# Minibinder mutations against a probable bacterial nicotinate-nucleotide adenylyltransferase

Target sequence: MNIFFFGGSFDPPHKAHKLIYKSCINLCDKFIFVPSSQSPGKDIPKAKSKIRIEMLNSIIEKEDRSKVLIDLYEINSGLKPNFTIDTIKYLKHKYKNATLNMVIGQDQYENIKNWHDSDKIMQLVKIICFKRKSKIKKNKNNDIDIIDFNINISSTQIRKKIANGQFEDIKNFITEDTINIIKNNNLYEKL

Starting binder, 64 residues: MKTKEQKKAERHFKLVIKASKKLYADQDKMTDKELGDQIDRKAFALDYFRRTGDDEMTKKILGL

This is the structural model for those sequences.
């Protein structure tokens, strides 16, 4: 069984997140979004976990819900911060004998050697790296698949634009359902 | 011997790679609306391929 998992705050989720799952869904038996409570070295997400889960659900199409899951381990664990090694151990236990594939961006991959227990992580998972438009040499490990995916959309930029009253600058990069949730909850009106 | 599902996954991966390279090449020439529409079109095309297995129509939707 091939499992893909994609960790992040999803604050908010956006069209690049949706395209990543759509790009992966035929490569796996399950695709699992793992929303975090707090990532190492980062602030607590601006939107409450319940609302981020609602927004994540809104980017998953009905036809995909048998294969695309949201796992609340990190949110429910009580751990702050959420270290990726702990999530991997949890997934290995939950899905015995599965091949785990960790979906990451290039910036995460370039930093992965500094992650807690990074050598153990590299032993336990295969890596699917969505790269940016920059020159990267392939990792010597050969267990890394690189998908050419430099879409210049970030949740941080979206939050900043909304807080500055510049919603029109970013509305094309988030789904209509996510827009409605943001507006109905008055999200991101302050930095 | 590869299964039918494995062969379809390989065709899907090739389509993902081609579509991503095209989007990169054109991205700096697009407005925000055009870029958003192209991301939506790519997601739709990959879903169409998953549903139908039709490589030729999927490439046409992607502009390949």
């Amino acid at each position: 069984m091939n499992i893909f998992f994609f960790g992040g705050s999803f604050d908010p989720p956006h069209k690049a997140h949706k395209l990543i799952y759509k790009s992966c869904i035929n490569l796996c038996d399950k695709f699992i979004f793992v929303p975090s409570s707090q990532s190492p070295g980062k602030d607590i997400p601006k939107a409450k976990s319940k609302i981020r889960i609602e927004m994540l659900n809104s980017i998953i199409e009905k036809e995909d819900r048998s294969k695309v899951l949201i796992d609340l381990y990190e949110i429910n664990s009580g751990l702050k911060p959420n270290f990726t090694i702990d999530t991997i151990k949890y997934l290995k236990h939950k899905y015995k004998n599965a091949t785990l594939n960790m979906v990451i961006g290039q910036d995460q991959y370039e930093n992965i050697k500094n992650w807690h227990d990074s050598d153990k992580i590299m032993q336990l998972v295969k890596i699917i790296c969505f790269k940016r438009k920059s020159k990267i040499k392939k990792n010597k490990n050969n267990d890394i698949d690189i998908i050419d995916f430099n879409i210049n959309i970030s949740s941080t930029q979206i939050r900043k634009k909304i807080a500055n009253g510049q919603f029109e600058d970013i509305k094309n990069f988030i789904t209509e359902d996510t827009i409605n949730i943001i507006k109905n909850n008055n999200l991101y009106e302050k930095l | 011997m590869k299964t039918k599902e494995q062969k379809k996954a390989e065709r899907h991966f090739k389509l993902v790679i081609k579509a991503s390279k095209k989007l990169y090449a054109d991205q700096d020439k697009m407005t925000d609306k055009e870029l958003g529409d192209q991301i939506d079109r790519k997601a739709f095309a990959l879903d169409y391929f998953r549903r139908t297995g039709d490589d030729e129509m999927t490439k046409k939707i992607l502009g390949l």

The site on this probable nicotinate-nucleotide adenylyltransferase includes a helix running through K15, K18, L19, K22, S23, N26 and L27, a strand and loop from I147 to I153, and a helical patch around N172 and F173. The binder meets it with two helices. Its first runs from target N26 toward N152, and its second from target F173, past K15 and K22, to D64.

All structures and binding outcomes here are computer predictions, not measurements. Each mutant is compared with its parent, the best design up to that point.

## 1. D32T and G36E

On the binder's second helix, D32 rests against target F173, and G36 just grazes target K15, N172 and F173. Replacing them with threonine and glutamate is predicted to impair binding severely, and both mutations are dropped.

The mutant cannot be placed reliably on the target. A glutamate may not fit where glycine lay so close to the surface, but this pair does not separate the two effects.

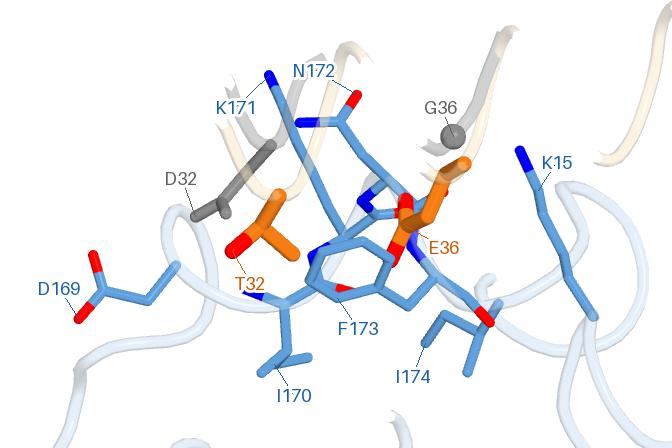
D32T and G36E overlaid on the parent's pose near target K15, N172 and F173, with old side chains gray, new ones orange and target residues blue. Only one of the repeated predictions is pictured each time, with dashes for its possible hydrogen bonds; the text follows the consensus of the predictions, so the two can differ.

## 2. G36Q

Binder G36, lightly touching target K15, N172 and F173, now changes alone to glutamine. This is predicted to impair binding greatly, so the starting design remains the parent.

Again no dependable pose emerges. Glutamine is uncharged, which points to size as the problem: glycine probably lets the helix approach more closely than a long side chain allows.

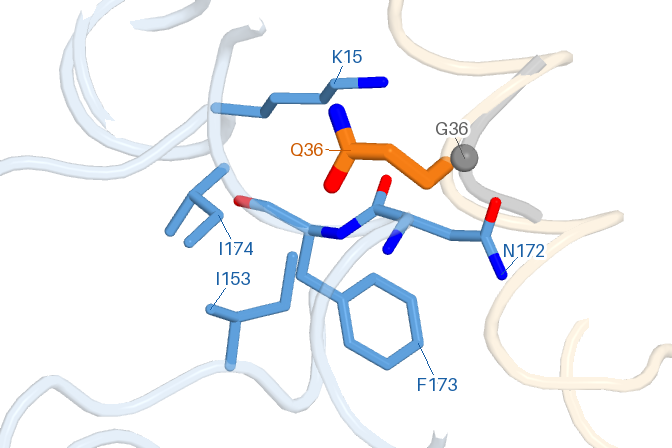
G36Q overlaid on the parent's pose, with target K15, N172 and F173.

## 3. A43E

A43, farther along the binder's second helix, only brushes target L19 and K22. A glutamate here is predicted to improve binding, and A43E becomes the parent.

E43 lies against target K18 and K22 and forms salt bridges with both. Reaching two positive side chains that alanine could not pair with probably outweighs the repulsion from nearby target E61. Elsewhere, binder D32 gains a salt bridge to target K161, while binder H12 loses its hydrogen bonds to target S23 and N26.

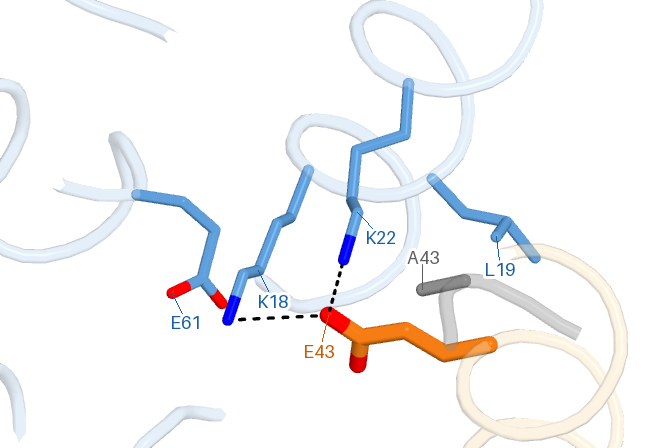
A43E with target K18, L19, K22 and E61.

## 4. H12R and V16F

H12 and V16 sit a turn apart on the binder's first helix, both touching target S23. Arginine and phenylalanine in their places are together predicted to improve binding, and both are carried forward.

R12 hydrogen-bonds to the backbone of target K22. F16 keeps the S23 contact and extends to target L19 and F149, plausibly filling a hydrophobic space that valine was too short to span. Either mutation could account for the gain on this evidence.

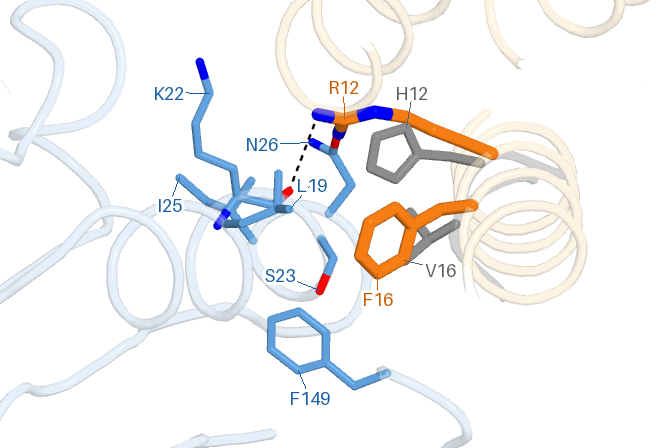
H12R and V16F with target L19, K22, S23 and F149.

## 5. Q27K and D28E

At the end of the binder's first helix, Q27 hydrogen-bonds to the backbone of target N150 and N152, while D28 has no lasting contact. The change to lysine and glutamate is predicted to impair binding, and the parent stands.

K27 makes no persistent contact, and E28 finds a hydrogen bond to target S134. Glutamine's amide can both donate and accept hydrogen bonds, whereas lysine only donates. Losing that fit to the loop backbone is a likely cost, although the two mutations are not separated.

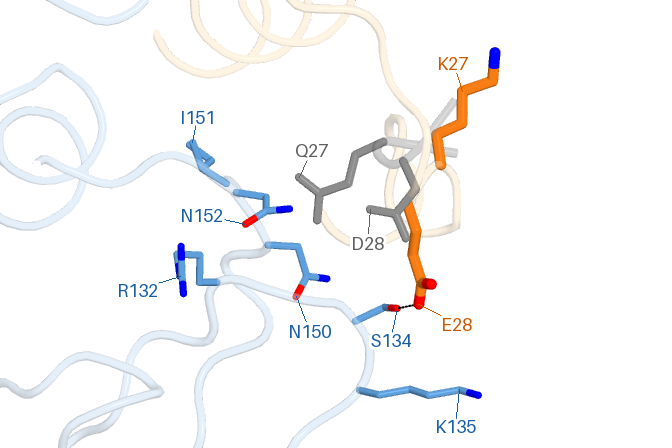
Q27K and D28E with target S134, N150, I151 and N152.

## 6. E10Q

Binder E10 lies on the first helix at the rim of the interface, in marginal contact with target L27. Swapping its acid for an amide is predicted to impair binding sharply, and the mutation is discarded.

Q10 touches L27 just as lightly, so the local contacts do not explain the result. Some bonds vanish elsewhere, including that from binder R12 to target K22, but why is unclear.

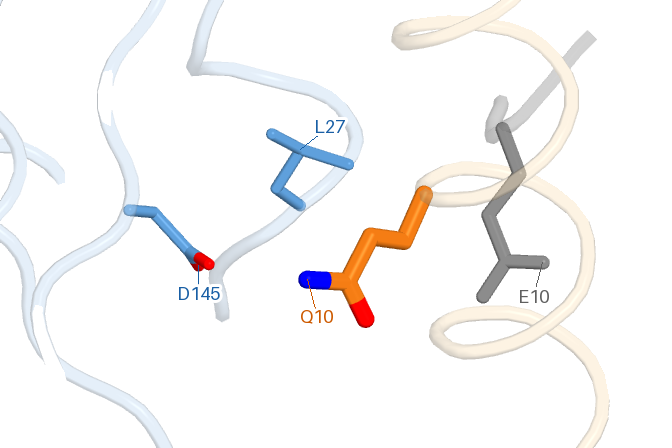
E10Q with target L27 and D145.

## 7. K42Q

K42, on the binder's second helix, leans against target L19. Glutamine at this position is predicted to improve binding, and the mutant becomes the parent.

Q42 keeps the L19 contact. Removing a positive charge near a target helix bearing K15, K18 and K22 may be what helps. The neighboring contacts also shift: binder F16 trades target L19 for F130, and binder Y24 and L35 both reach target I151.

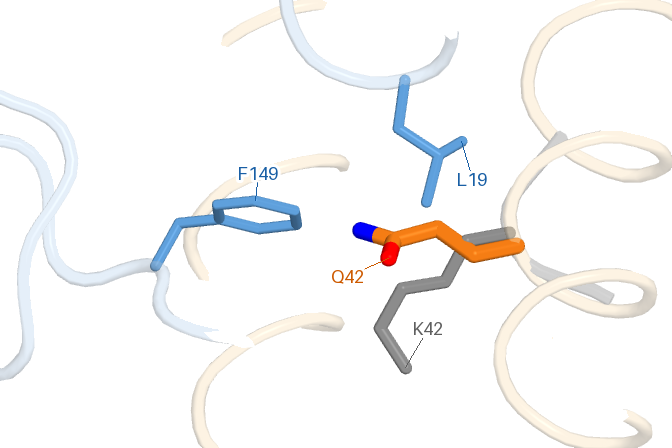
K42Q with target L19 and F149.

## 8. D32L

Binder D32 touches target F173 and forms a salt bridge with target K161, but also sits near the negative charge of target D169. With leucine here, predicted binding is essentially unchanged, and the parent keeps its aspartate.

L32 lies against target D169 and F173. The lost salt bridge may be offset by relief from repulsion and by a nonpolar side chain beside the aromatic ring.

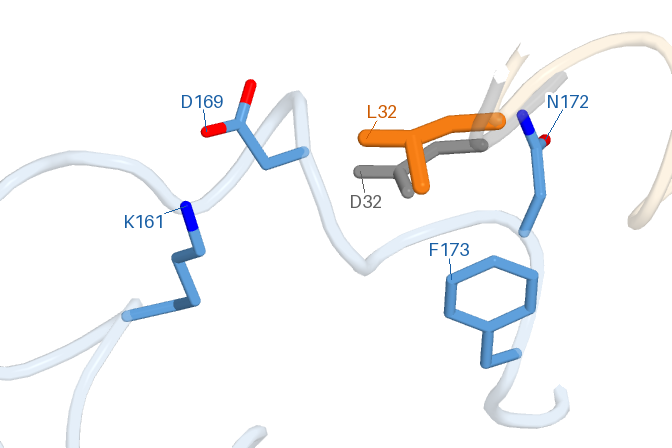
D32L with target K161, D169 and F173.

## 9. S20Q and G36S

S20, on the binder's first helix, touches target F149, and binder G36 skims target N172 and F173. Enlarging them to glutamine and serine is predicted to impair binding, so neither is kept.

Q20 adds contact with target D148 and hydrogen bonds with N150, and S36 presses against target N172 and F173. However, binder F16, I17 and Y24 lose their contacts with target F130, I147 and I151, respectively. The extra bulk at either position may nudge the binder off those hydrophobic partners.

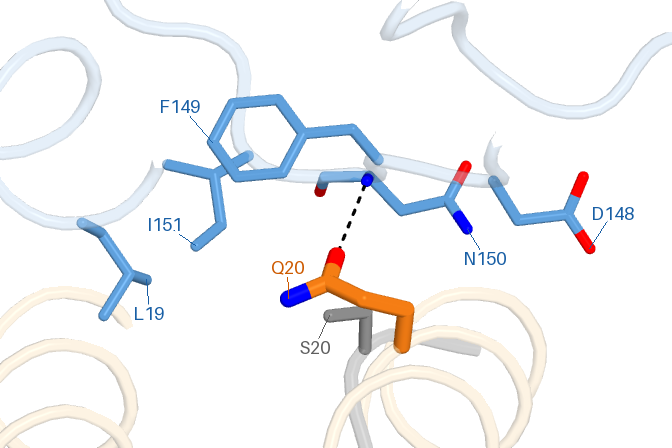
S20Q with target D148, F149 and N150.

## 10. I39E

I39, in the middle of the binder's second helix, sits against target K15 and I151. Mutation to glutamate is predicted to impair binding drastically and is not retained.

The prediction yields no trustworthy pose. Although a lysine is nearby, this position probably needs a nonpolar side chain against I151 and the hydrocarbon stem of K15, where burying a carboxylate would be costly.

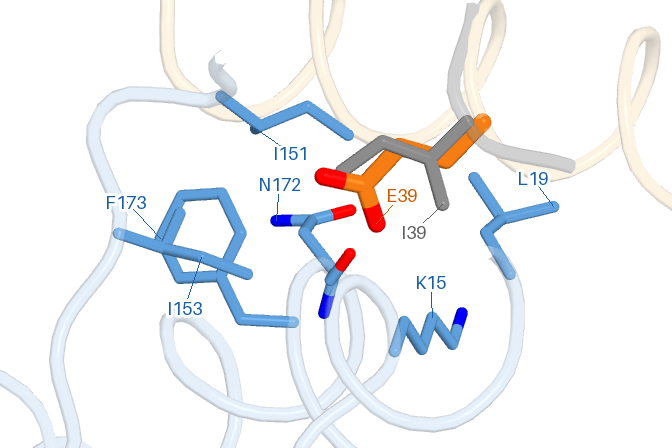
I39E overlaid on the parent's pose, with target K15, L19, I151 and I153.

## 11. R12A

Binder R12 donates a hydrogen bond to the backbone of target K22. Trimming it to alanine leaves predicted binding about the same, and the parent is retained.

A12 has no stable contact with the target, so the arginine's hydrogen bond appears dispensable. This suggests that V16F supplied most of the gain in mutant 4.

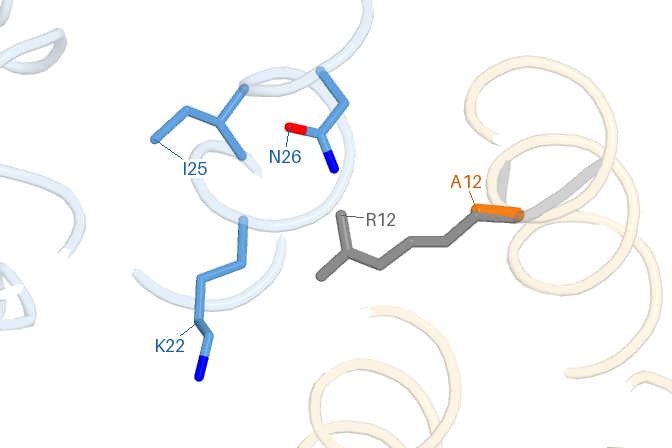
R12A with target K22, I25 and N26.

## 12. I39T and D40V

Binder I39 contacts target K15 and I151, and its neighbor D40 forms a salt bridge with the same lysine. Substituting threonine and valine is predicted to impair binding heavily, and the pair is dropped.

T39 still touches both residues, though with a smaller, more polar side chain. V40 only grazes target K15 and N172 and cannot make the salt bridge. Binder F16 also loses target S23 and F130. Reduced hydrophobic contact and the missing charge pair could both contribute.

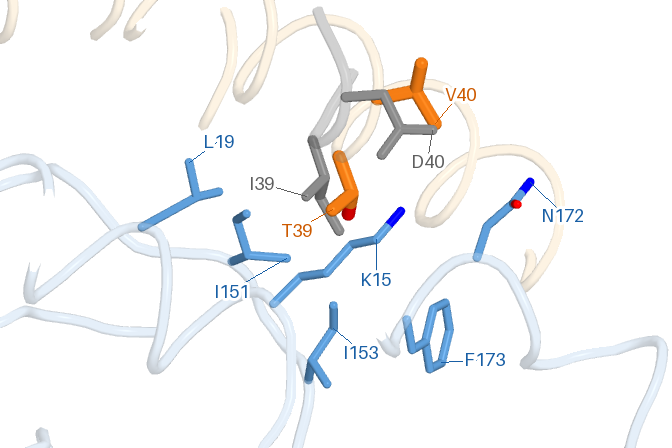
I39T and D40V with target K15, I151 and N172.

## 13. I39F

Here binder I39, against target K15 and I151, becomes the larger phenylalanine. The mutation is predicted to impair binding, and isoleucine stays.

F39 keeps both contacts and adds target L19, I153 and F173. Meanwhile binder F16 loses target F130, binder L35 loses target I151, and binder E43 loses target L19. The ring seems to gain its contacts at its neighbors' expense, suggesting that size matters here as well as hydrophobicity.

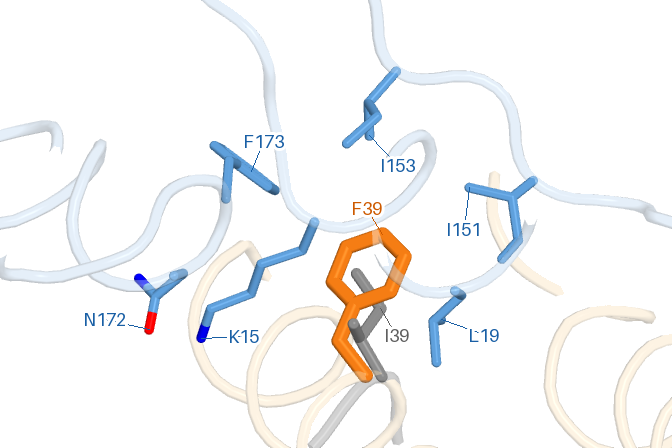
I39F with target K15, L19, I151, I153 and F173.

## 14. Y24N and Q27M

Binder Y24 lies against target F149 and I151, and binder Q27 hydrogen-bonds to the backbone of target N150 and N152. Asparagine and methionine in their places are predicted to impair binding severely, and neither is carried forward.

N24 reaches only target N150. M27 touches target N150 and I151, but its side chain cannot reproduce the amide's hydrogen bonds. The mutant gives up an aromatic contact and a polar anchor at once, and their shares of the loss are unknown.

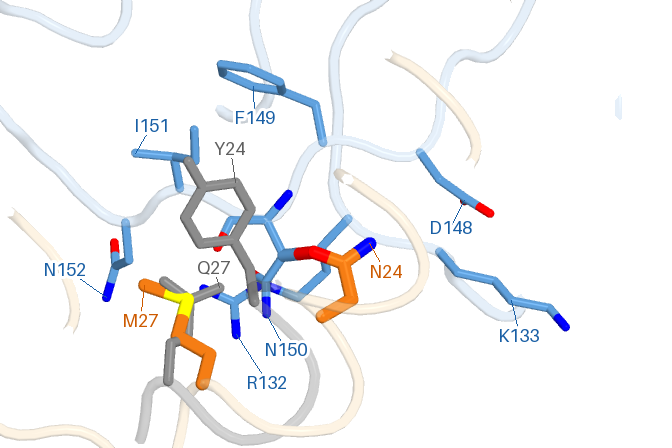
Y24N and Q27M with target F149, N150, I151 and N152.

## 15. Q27Y

Binder Q27, which touches target I151 and N152 as well as bonding to the loop backbone, changes alone to tyrosine. A large impairment of binding is predicted, so the parent is unchanged.

Y27 rests against target N152 without either hydrogen bond. Lysine, methionine and tyrosine all lose these bonds, and this single mutation is the clearest sign that the loop favors glutamine's length and amide group.

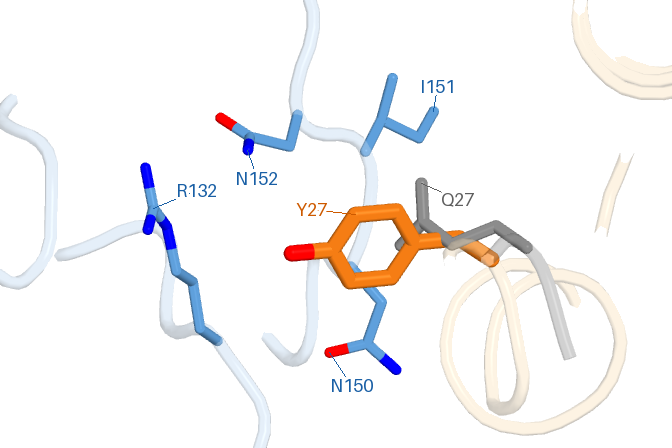
Q27Y with target N150, I151 and N152.

## 16. F16N and Q42L

Binder F16 contacts target S23, F130 and F149, while binder Q42 touches target L19. Changing them to asparagine and leucine is predicted to impair binding greatly, and both are discarded.

N16 hydrogen-bonds to target S23 but reaches neither phenylalanine, whereas L42 preserves the L19 contact. The lost aromatic contacts are the likelier cause, though Q42L is not tested alone.

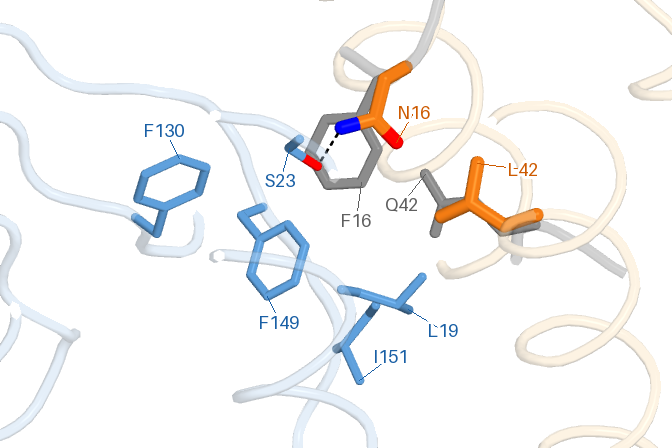
F16N and Q42L with target L19, S23, F130 and F149.

## 17. F16Y and I39Q

Binder F16 sits against target S23, F130 and F149, and binder I39 against target K15 and I151. Tyrosine and glutamine at these positions are predicted to impair binding drastically, leaving the parent in place.

No reliable binding arrangement is found. Both mutations bring polar groups into largely nonpolar surroundings. Because every other replacement of I39 also fares poorly, I39Q may be enough to explain this, and the effect of the tyrosine hydroxyl remains uncertain.

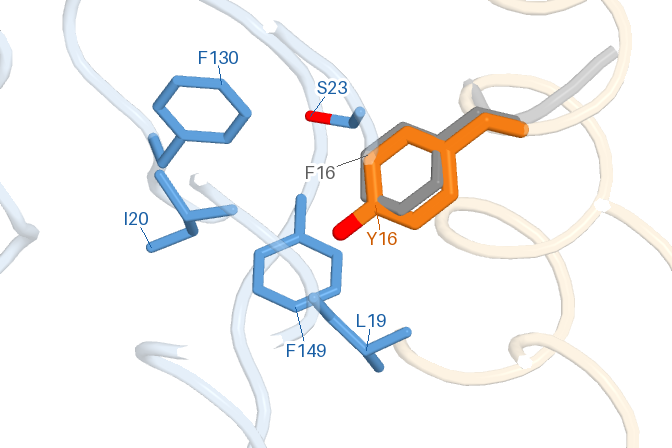
F16Y overlaid on the parent's pose, with target L19, S23, F130 and F149.

## 18. D32S and G36E

Binder D32 pairs with target K161 and touches target F173, while binder G36 lies in faint contact with target N172 and F173. Serine and glutamate here are predicted to impair binding sharply, and the parent is kept.

S32 loses the salt bridge and only brushes target D169 and F173. E36 hydrogen-bonds to target N172, but binder F16, S20 and L35 lose target F130, F149 and I151, respectively. Since D32L is tolerated and G36Q alone is not, crowding at position 36 is the more probable cause.

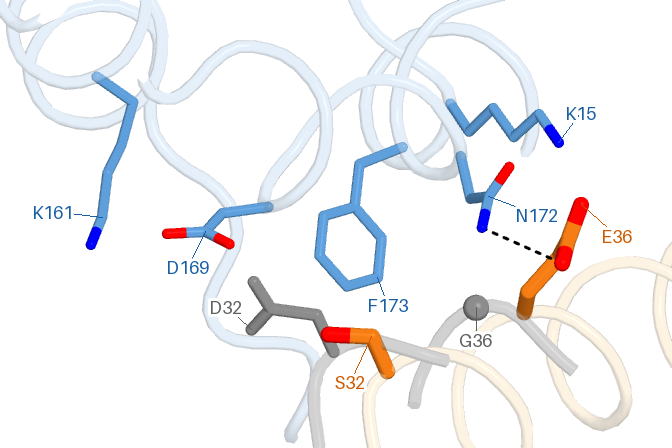
D32S and G36E with target K161, D169, N172 and F173.

## The best design

The best design is mutant 7, which carries H12R, V16F, K42Q and A43E. It is predicted to bind far better than the starting binder, with a confidently modelled interface.

Final sequence: MKTKEQKKAERRFKLFIKASKKLYADQDKMTDKELGDQIDRQEFALDYFRRTGDDEMTKKILGL

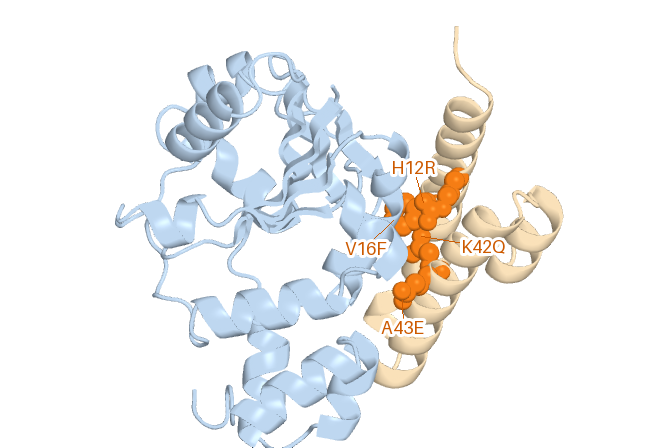
The final complex, with the target pale blue, the binder pale orange and the side chains that differ from the start as orange spheres.

## What the target wants from a binder

The predictions favor a hydrophobic center with well-matched side chains. Phenylalanine at binder position 16 meets target F130 and F149, and isoleucine at 39 meets target K15 and I151, with binder Y24 and L35 also against I151. At 39, charged, polar and bulkier replacements all fare worse, though some are tested only in pairs.

Around that center, the predictions favor glutamine at binder position 27 to bond with the backbone of target N150 and N152. They also favor acids facing the target's lysines, most clearly binder E43 against K18 and K22, with binder D40 and D47 making further salt bridges. Neutral glutamine is preferred to lysine at binder position 42, while position 12 tolerates alanine and position 32 tolerates leucine.

The changes to avoid, by these predictions, are adding a side chain at binder G36, making the hydrophobic center more polar, and enlarging residues in ways that displace existing contacts. Binder E10 is also best kept, although its contacts do not reveal why.